The target is an SCP2 domain-containing protein from the TACK group.

Target sequence: MCGSMGRVKEEFSKIVEAMNSIEEARKLLQGWDKVLQFEIEGEEPFYLKVEGGEAKLFDGKHEKPDLTFKGPEEVFYKMATGELDPTKAYMMRKYQIVGPLPEAIKFGRVLDAVRKAR

Starting nanobody, numbered sequentially along the chain: QVQLQESGGGLVQAGGSLRLSCAASGRTKRIVLAGWFRQAPGTEREFVAAIFSPDSSTYYADSVKGRFTISIDKAKNTVYLQMNSLKPEDTAVYYCAAVDDSDDDLFEFYWGQGTQVTVSS

The predicted pose of the binder on its target:
């Protein structure tokens, strides 16, 4: 089963590439050093690390994430593709956030900047 | 502990307007995300609108976009839903929901008791 990446992580790798190349997204990453953990039901965990204005994606679980996003694979896939708004989904209790909500909303703004520029 | 109290519901003719209010009281620090849901008999509770208080970003269900406006008065810890061009299908119990910064980076959801909106044809 070599080379099979979960479809959520696959979409996030495209998002990370865009986060690092799109000017408006890069501006939002400045001074925002955070580790965002994703614990997705039905997919291997991964985390996103923002450091020095650059975003990178890693397999597994980080020991001290700043935020943890938990929920069903389908919900995260739809959010990653832009089909489902993360704030609307959160209010509908479709996924959980562990950690400070304002920082999670900032990540949502980064995603929005990526979507609008593509 | 936060308590949410809705007001402003009632009976209105199609095409009319109502303004719902949701006052937050109790041991509040700050409402960061607030919204409105509605439920008609025999249906699931559905999302109507939400507002992210720090930057006033708003979110709407497709069925109400352009007719309903959510806003917040931060000084009064009160969330409003202005409902214009009301239709009979807007008839429901409207519930306020809020997420408050309670302690230790934990955010708790709070629900109001609901206020009835009835739109007659």
């Amino acid at each position: 089963m070599c080379g099979s990446m979960g479809r959520v992580k696959e979409e996030f790798s495209k998002i990370v590439e865009a986060m690092n190349s799109i000017e408006e997204a890069r501006k939002l990453l400045q001074g925002w050093d955070k580790v965002l953990q994703f614990e997705i039901e039905g997919e291997e965990p991964f985390y996103l690390k923002v450091e020095g204005g650059e975003a990178k994606l890693f397999d597994g679980k980080h020991e001290k994430p700043d935020l943890t996003f938990k929920g069903p694979e389908e919900v995260f896939y739809k959010m990653a593709t832009g089909e489902l708004d993360p704030t609307k989904a959160y209010m509908m209790r479709k996924y959980q956030i562990v950690g400070p909500l304002p920082e999670a909303i900032k990540f949502g703004r980064v995603l929005d900047a990526v979507r609008k520029a593509r | 502990q936060v308590q949410l109290q809705e007001s402003g519901g009632g009976l209105v003719q199609a095409g009319g307007s109502l303004r719902l209010s949701c006052a937050a009281s109790g041991r509040t620090k700050r409402i960061v995300l607030a919204g409105w849901f509605r439920q008609a008999p025999g249906t699931e509770r559905e999302f109507v609108a939400a507002i992210f208080s720090p930057d006033s970003s708003t979110y709407y269900a497709d069925s109400v976009k352009g007719r309903f406006t959510i806003s917040i008065d931060k000084a009064k810890n009160t969330v409003y839903l202005q409902m214009n061009s009301l239709k009979p299908e807007d008839t429901a119990v409207y519930y306020c929901a809020a997420v408050d910064d309670s302690d230790d980076d934990l955010f708790e959801f709070y629900w109001g008791q609901g206020t009835q909106v009835t739109v007659s044809s």

All structures, and all verdicts on whether binding strengthens, weakens or holds, are computed rather than measured.

Is A50->H/Y59->L, in the binder's CDR2, a gain-of-affinity pair of substitutions?

Result: No, it reduces predicted affinity, and the starting design remains the current lead. Originally, binder A50 rests against target M91, while binder Y59 lies against target D85 and T87 and hydrogen-bonds to the latter. The candidate cannot be placed reliably on the target. Crowding by histidine or loss of the tyrosine contacts could be responsible.

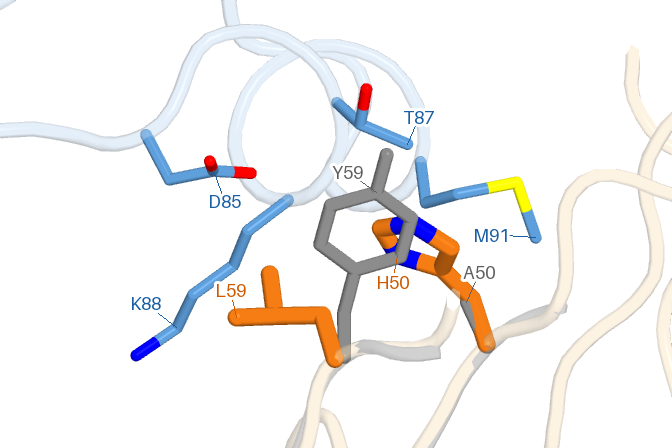
A50->H/Y59->L overlaid on the earlier pose, with old side chains gray, new ones orange, and target D85, T87, K88 and M91 blue. Each close-up shows one of several predicted models, with close polar atoms joined by dashes; the text counts only contacts that most of the models share.

Were the binder to carry F109->L in CDR3, how would it fare relative to the current lead?

Result: Likely worse. The phenylalanine packs against target Y90, M91 and R93, and with leucine no convincing complex emerges. Leucine is also hydrophobic, so the ring's reach or flat face may be what matters.

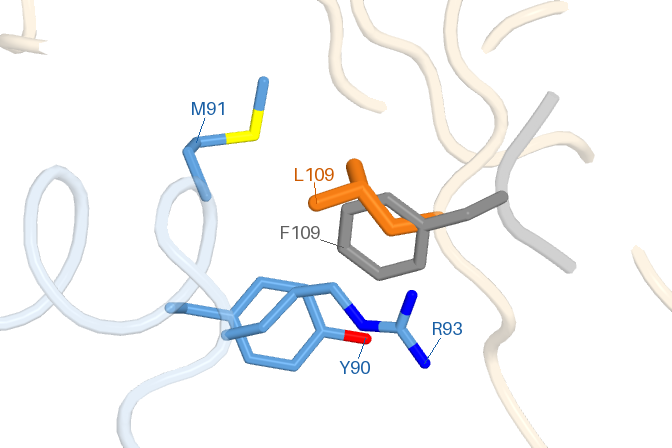
F109->L beside target Y90, M91 and R93.

What is the expected binding outcome of L33->Y in CDR1?

Result: Likely impaired relative to the current lead. The leucine sits against target T87, Y90 and M91, whereas the candidate's binding position is uncertain. Tyrosine brings a larger ring tipped with a hydroxyl, which may be hard to accommodate on this mostly nonpolar patch.

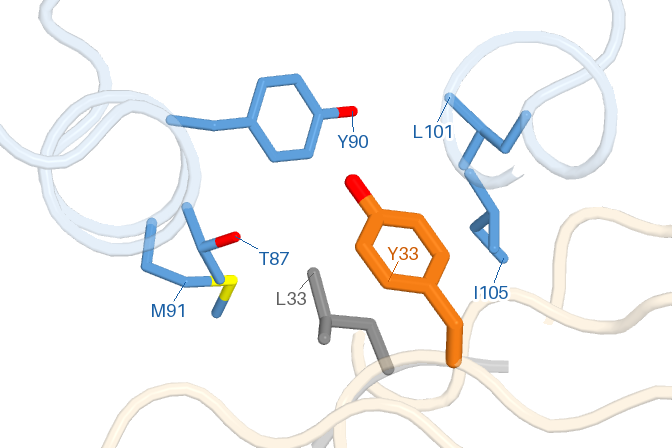
L33->Y among target T87, Y90, M91, L101 and I105.

Does A34->F/F109->D render the binder less effective at binding the target?

Result: Yes, it is predicted to be less effective. Binder A34, in CDR1, only grazes target M91, while binder F109 covers target Y90, M91 and R93. Aspartate could in principle pair with that arginine, but the candidate has no dependable bound arrangement. Losing the ring at 109 and adding bulk at 34 are both plausible causes.

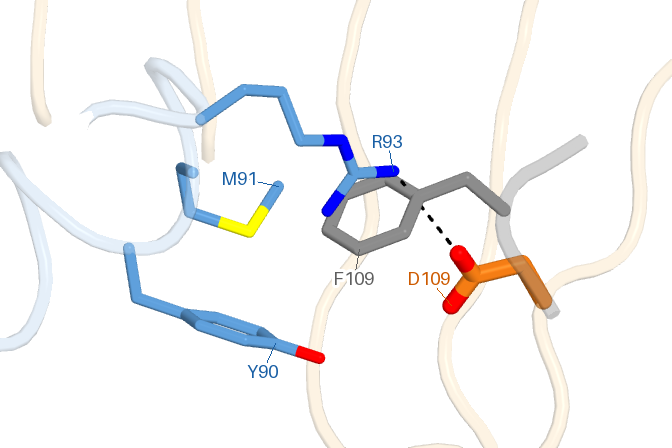
F109->D beside target Y90, M91 and R93.

Is A50->L, in CDR2, a gain-of-affinity substitution?

Result: No, modelled affinity falls. The alanine touches target M91, and leucine might seem a natural partner for methionine, yet the candidate finds no trustworthy fit. There is probably too little room for a larger side chain, even a hydrophobic one.

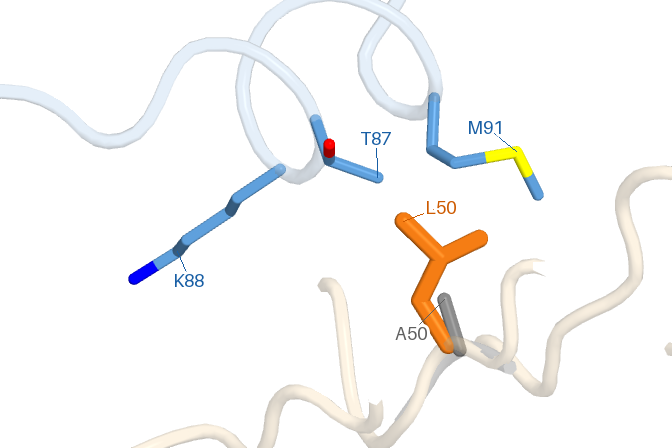
A50->L overlaid on the earlier pose, with target T87, K88 and M91.

Were the binder to carry F107->H in CDR3, how would it fare against the target?

Result: Likely better, and this candidate becomes the current lead. Phenylalanine lies along target G99, P100, L101 and P102. Histidine keeps the L101 contact and hydrogen-bonds to the backbone of G99. Elsewhere, binder V32, F52 and V99 gain packing against target L101, P102 and Y90, respectively. The smaller, polar ring may suit the loop's backbone and let neighbouring binder residues settle closer.

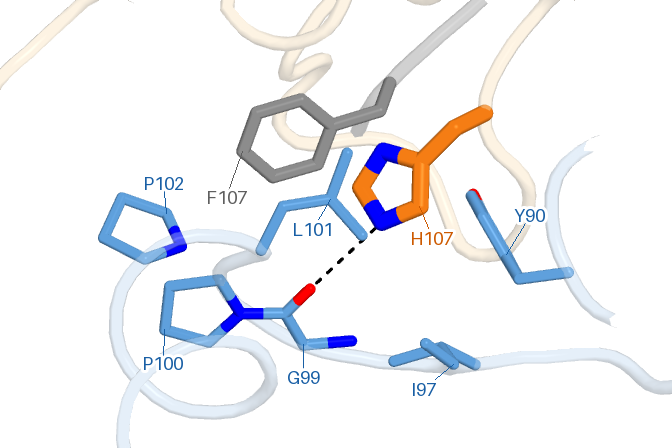
F107->H with target Y90, I97 and G99 through P102.

What binding outcome is expected from D105->M in CDR3?

Result: Likely comparable to the current lead, so it is not kept. The aspartate only brushes target I97 and V98. Methionine packs against V98, and binder D101 picks up a contact with target P102, but these additions bring no evident benefit.

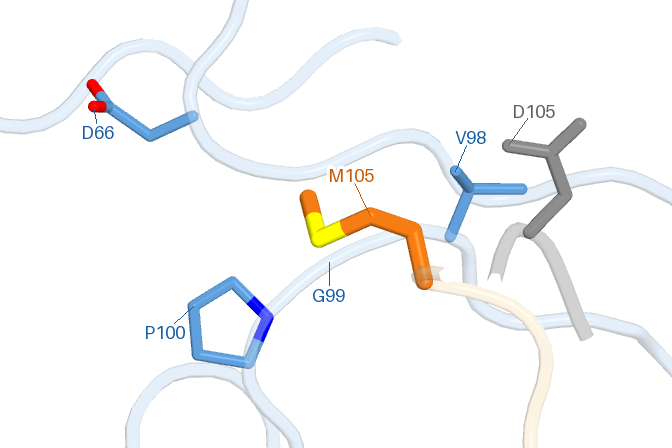
D105->M near target D66, V98, G99 and P100.

Does F52->L/D100->H, spanning CDR2 and CDR3, make the binder less effective?

Result: Yes, computed binding is weaker. Binder F52 spans target P102 and I105, while leucine reaches only I105. Binder D100 has a marginal contact with target L101, and histidine there finds no lasting partner. Binder L106 also loses its contact with target Q96. Reduced coverage of the target helix is a plausible cause, although this pair cannot separate the two substitutions.

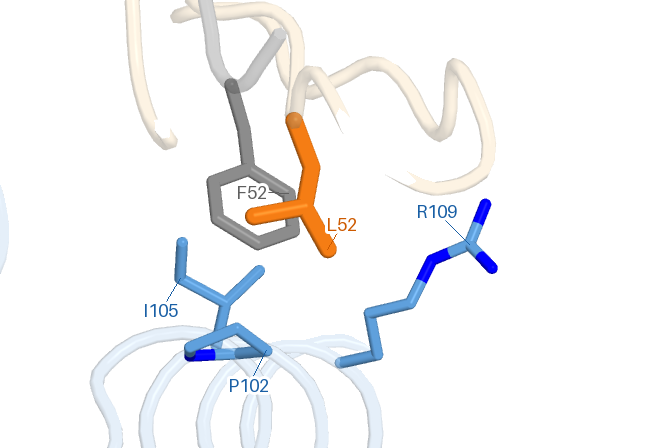
F52->L facing target P102, I105 and R109.

Is A50->N, in CDR2, a gain-of-affinity substitution?

Result: No, predicted affinity drops sharply. In the current lead, the alanine just skims target T87, and with asparagine no credible complex is obtained. Since polar asparagine and nonpolar leucine both do harm, size is the likelier shared problem, perhaps compounded here by burying an unpaired amide.

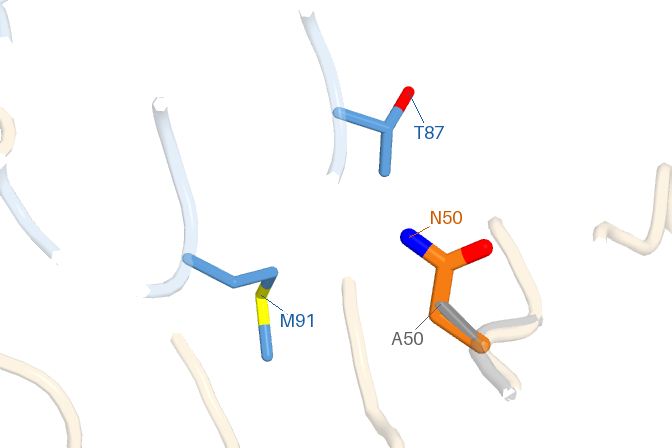
A50->N overlaid on the earlier pose, with target T87 and M91.

Were the binder to carry F109->Q in CDR3, how would it compare with the current lead?

Result: Likely on par, and phenylalanine stays. Glutamine gives up packing against target Y90 and M91 but still lies against R93, and it hydrogen-bonds to both R93 and the M91 backbone. Binder L33 also gains contact with target T87. The polar bonds appear to compensate for the missing ring, an option leucine lacks.

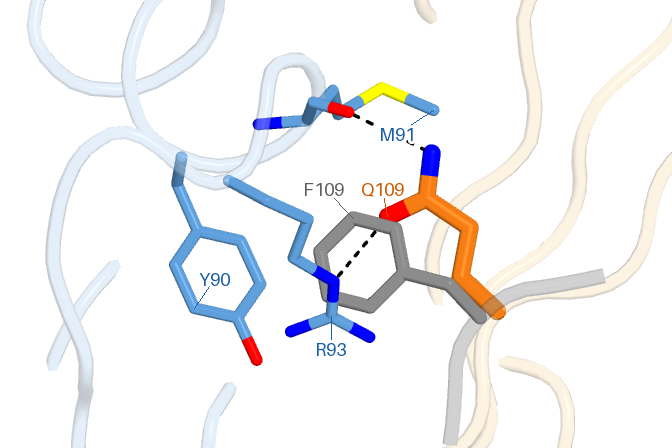
F109->Q beside target Y90, M91 and R93.

What is the expected effect on binding of L33->F in CDR1?

Result: Likely comparable binding, so leucine is retained. In the current lead it contacts target Y90 and M91. Phenylalanine keeps M91 and trades Y90 for T87 and I105, while binder V99 also loses touch with target Y90. The exchange seems even. It hints that tyrosine's hydroxyl was the earlier difficulty, though that candidate came from a different lead.

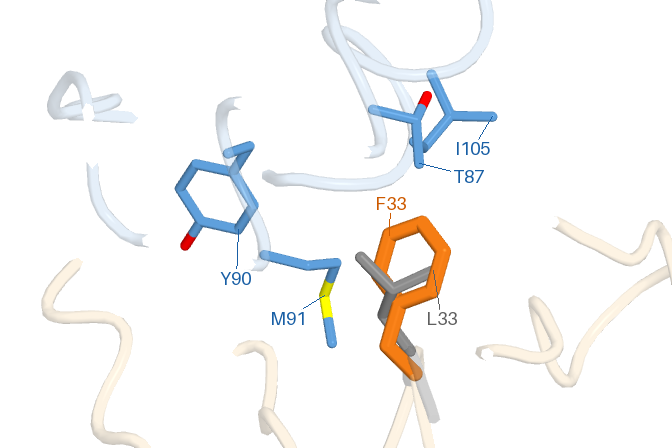
L33->F among target T87, Y90, M91 and I105.

Does D100->N/D101->Q, in CDR3, render the binder less effective?

Result: No, it is predicted to be more effective, and both substitutions enter the current lead. Binder D101 already hydrogen-bonds to the backbone of target L101. Glutamine keeps that bond, adds another to the backbone of target G99, and packs against target P100 and L101. Binder position 100 goes from grazing target L101 to having no stable contact.

Nearby, binder H107 gains packing and a hydrogen bond with target Y90, and binder D105 meets target V98, while binder L106 leaves target Q96. Glutamine's longer reach and ability to donate hydrogen bonds plausibly suit this backbone. Removing two negative charges may also help, so neither substitution can take sole credit.

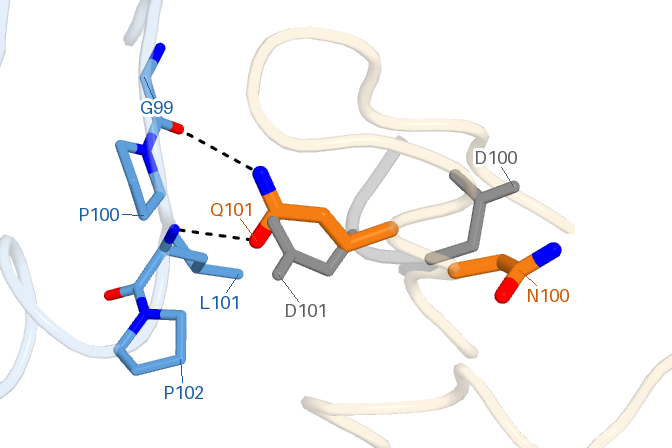
D100->N/D101->Q along target G99, P100, L101 and P102.

Is F52->L alone a gain-of-affinity substitution?

Result: No, it lowers predicted affinity. Leucine in CDR2 again holds target I105 but loses P102. Binder Q101 also loses its bond to the target G99 backbone, and binder D105 shifts from target V98 to G99. The substitution is therefore costly by itself, perhaps because the ring both bridges the helix surface and helps keep CDR3 seated.

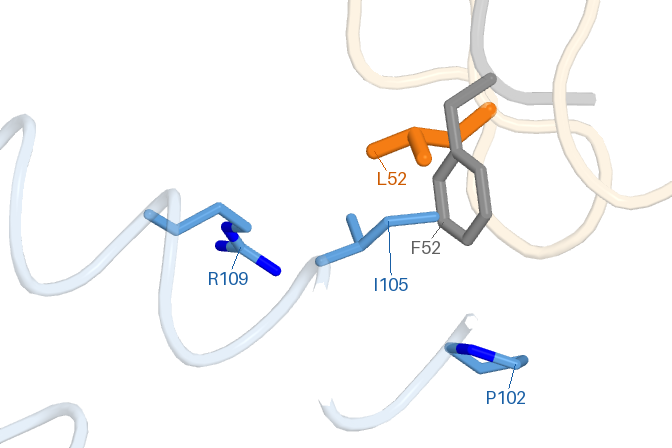
F52->L facing target P102, I105 and R109.

Were the binder to carry Y59->W in CDR2, how would it fare relative to the current lead?

Result: Likely far better, and it is carried forward. Before the substitution, the tyrosine packs only against target T87. Tryptophan keeps that contact and extends to target I105. Its broad indole ring probably buries more nonpolar surface by joining these two helical parts of the site.

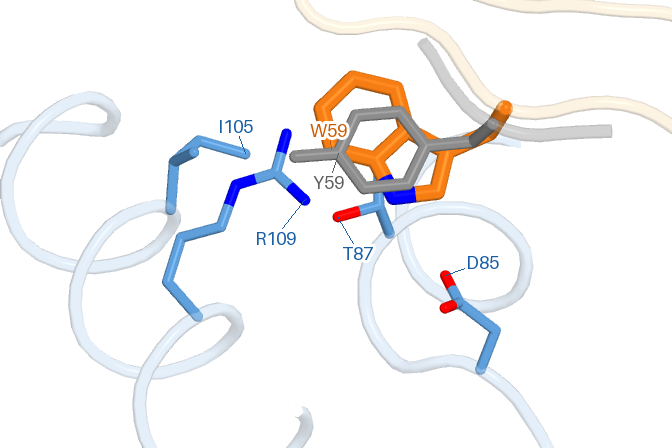
Y59->W with target D85, T87, I105 and R109.

What binding outcome is expected from L33->F/G35->D in CDR1?

Result: Likely impaired. At binder position 33, phenylalanine keeps target T87 and M91 and exchanges Y90 for L101 and I105. Binder G35 scarcely reaches target M91, whereas aspartate presses against it. Binder H107 also stops packing against target Y90. Because L33->F alone was neutral in an earlier lead, suspicion falls on placing a charge against the hydrophobic methionine.

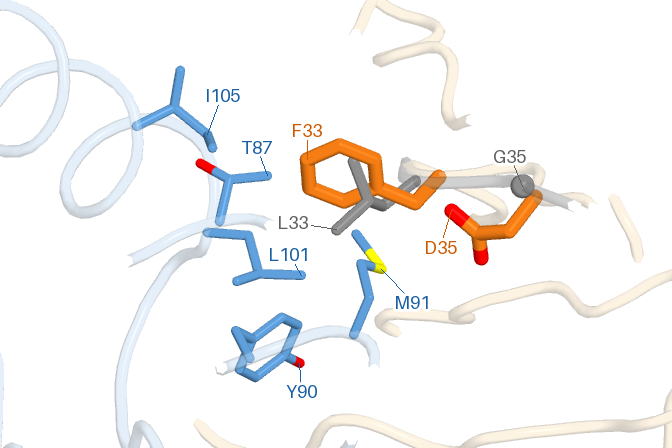
L33->F/G35->D among target T87, Y90, M91, L101 and I105.

Does D104->L/F109->L, in CDR3, leave the binder less effective?

Result: Yes, it is predicted to be much less effective. Binder D104 rests on target P100, while its replacement makes no consistent contact. Leucine at 109 retains target R93 but loses Y90 and M91, and binder D105 parts from target V98. This agrees with the earlier cost of F109->L, though the substitution at 104 may add to it.

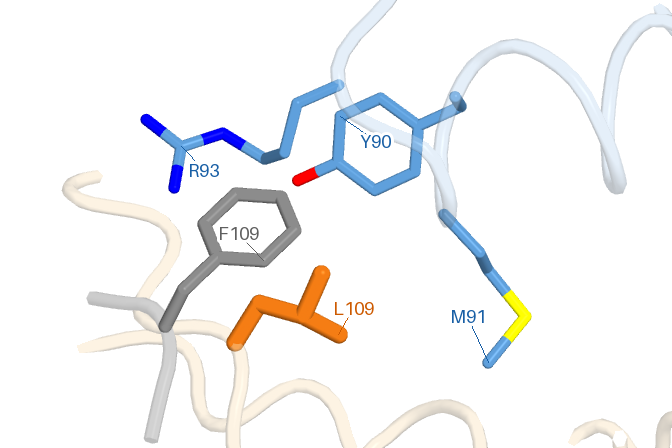
F109->L beside target Y90, M91 and R93.

Is D105->L/H107->P, in CDR3, a gain-of-affinity pair?

Result: No, predicted affinity is about unchanged, and the current lead stands. Binder D105 packs against target V98, while leucine only skims I97, V98 and G99. Binder H107 contacts target Y90, I97 and L101 and hydrogen-bonds to Y90 and the G99 backbone. Proline loses those bonds and keeps only faint contacts. The contacts do not explain why so much can be lost without penalty.

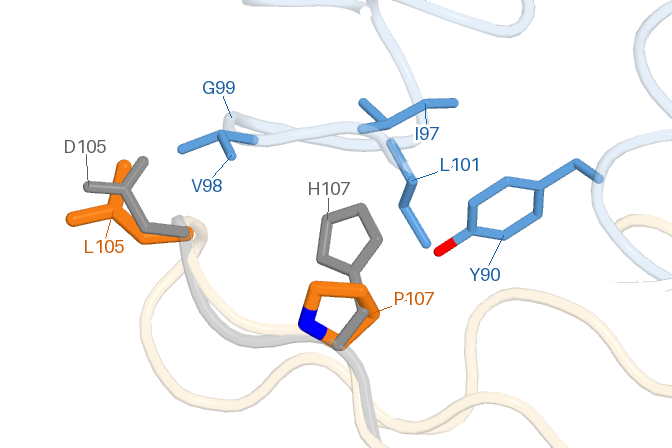
D105->L/H107->P with target Y90, I97, V98, G99 and L101.

Which design comes out best overall?

It carries Y59->W/D100->N/D101->Q/F107->H and is predicted to bind far better than the start, with a confidently modelled interface.

Its sequence: QVQLQESGGGLVQAGGSLRLSCAASGRTKRIVLAGWFRQAPGTEREFVAAIFSPDSSTWYADSVKGRFTISIDKAKNTVYLQMNSLKPEDTAVYYCAAVNQSDDDLHEFYWGQGTQVTVSS

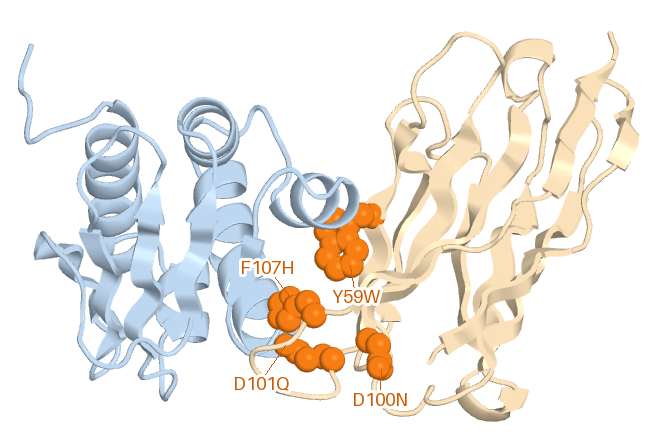
The whole final complex, with the target pale blue, the binder pale orange and side chains that differ from the start as orange spheres.

What does this target want from a binder?

The predictions favor broad hydrophobic coverage of two helical patches. Binder L33, F109 and the framework residues F37 and F47 gather around target M91. Binder F52 covers target P102 and I105, and binder W59 links target I105 to T87. Aromatic rings are preferred at binder positions 52 and 59, while 33 accepts leucine or phenylalanine, and 109 accepts phenylalanine or a hydrogen-bonding glutamine.

Along target G99 to L101, the predictions favor polar side chains that bond to backbone: binder Q101, introduced together with N100, and H107. The neutral proline-containing candidate suggests that the histidine's bonds are not indispensable, and binder position 105 appears tolerant.

On the binder, the predictions argue against enlarging A50, placing leucine at 52 or 109, or using tyrosine at 33. Aspartate at 35 or 109, close to target M91, also looks unfavorable, though each appears only alongside another substitution.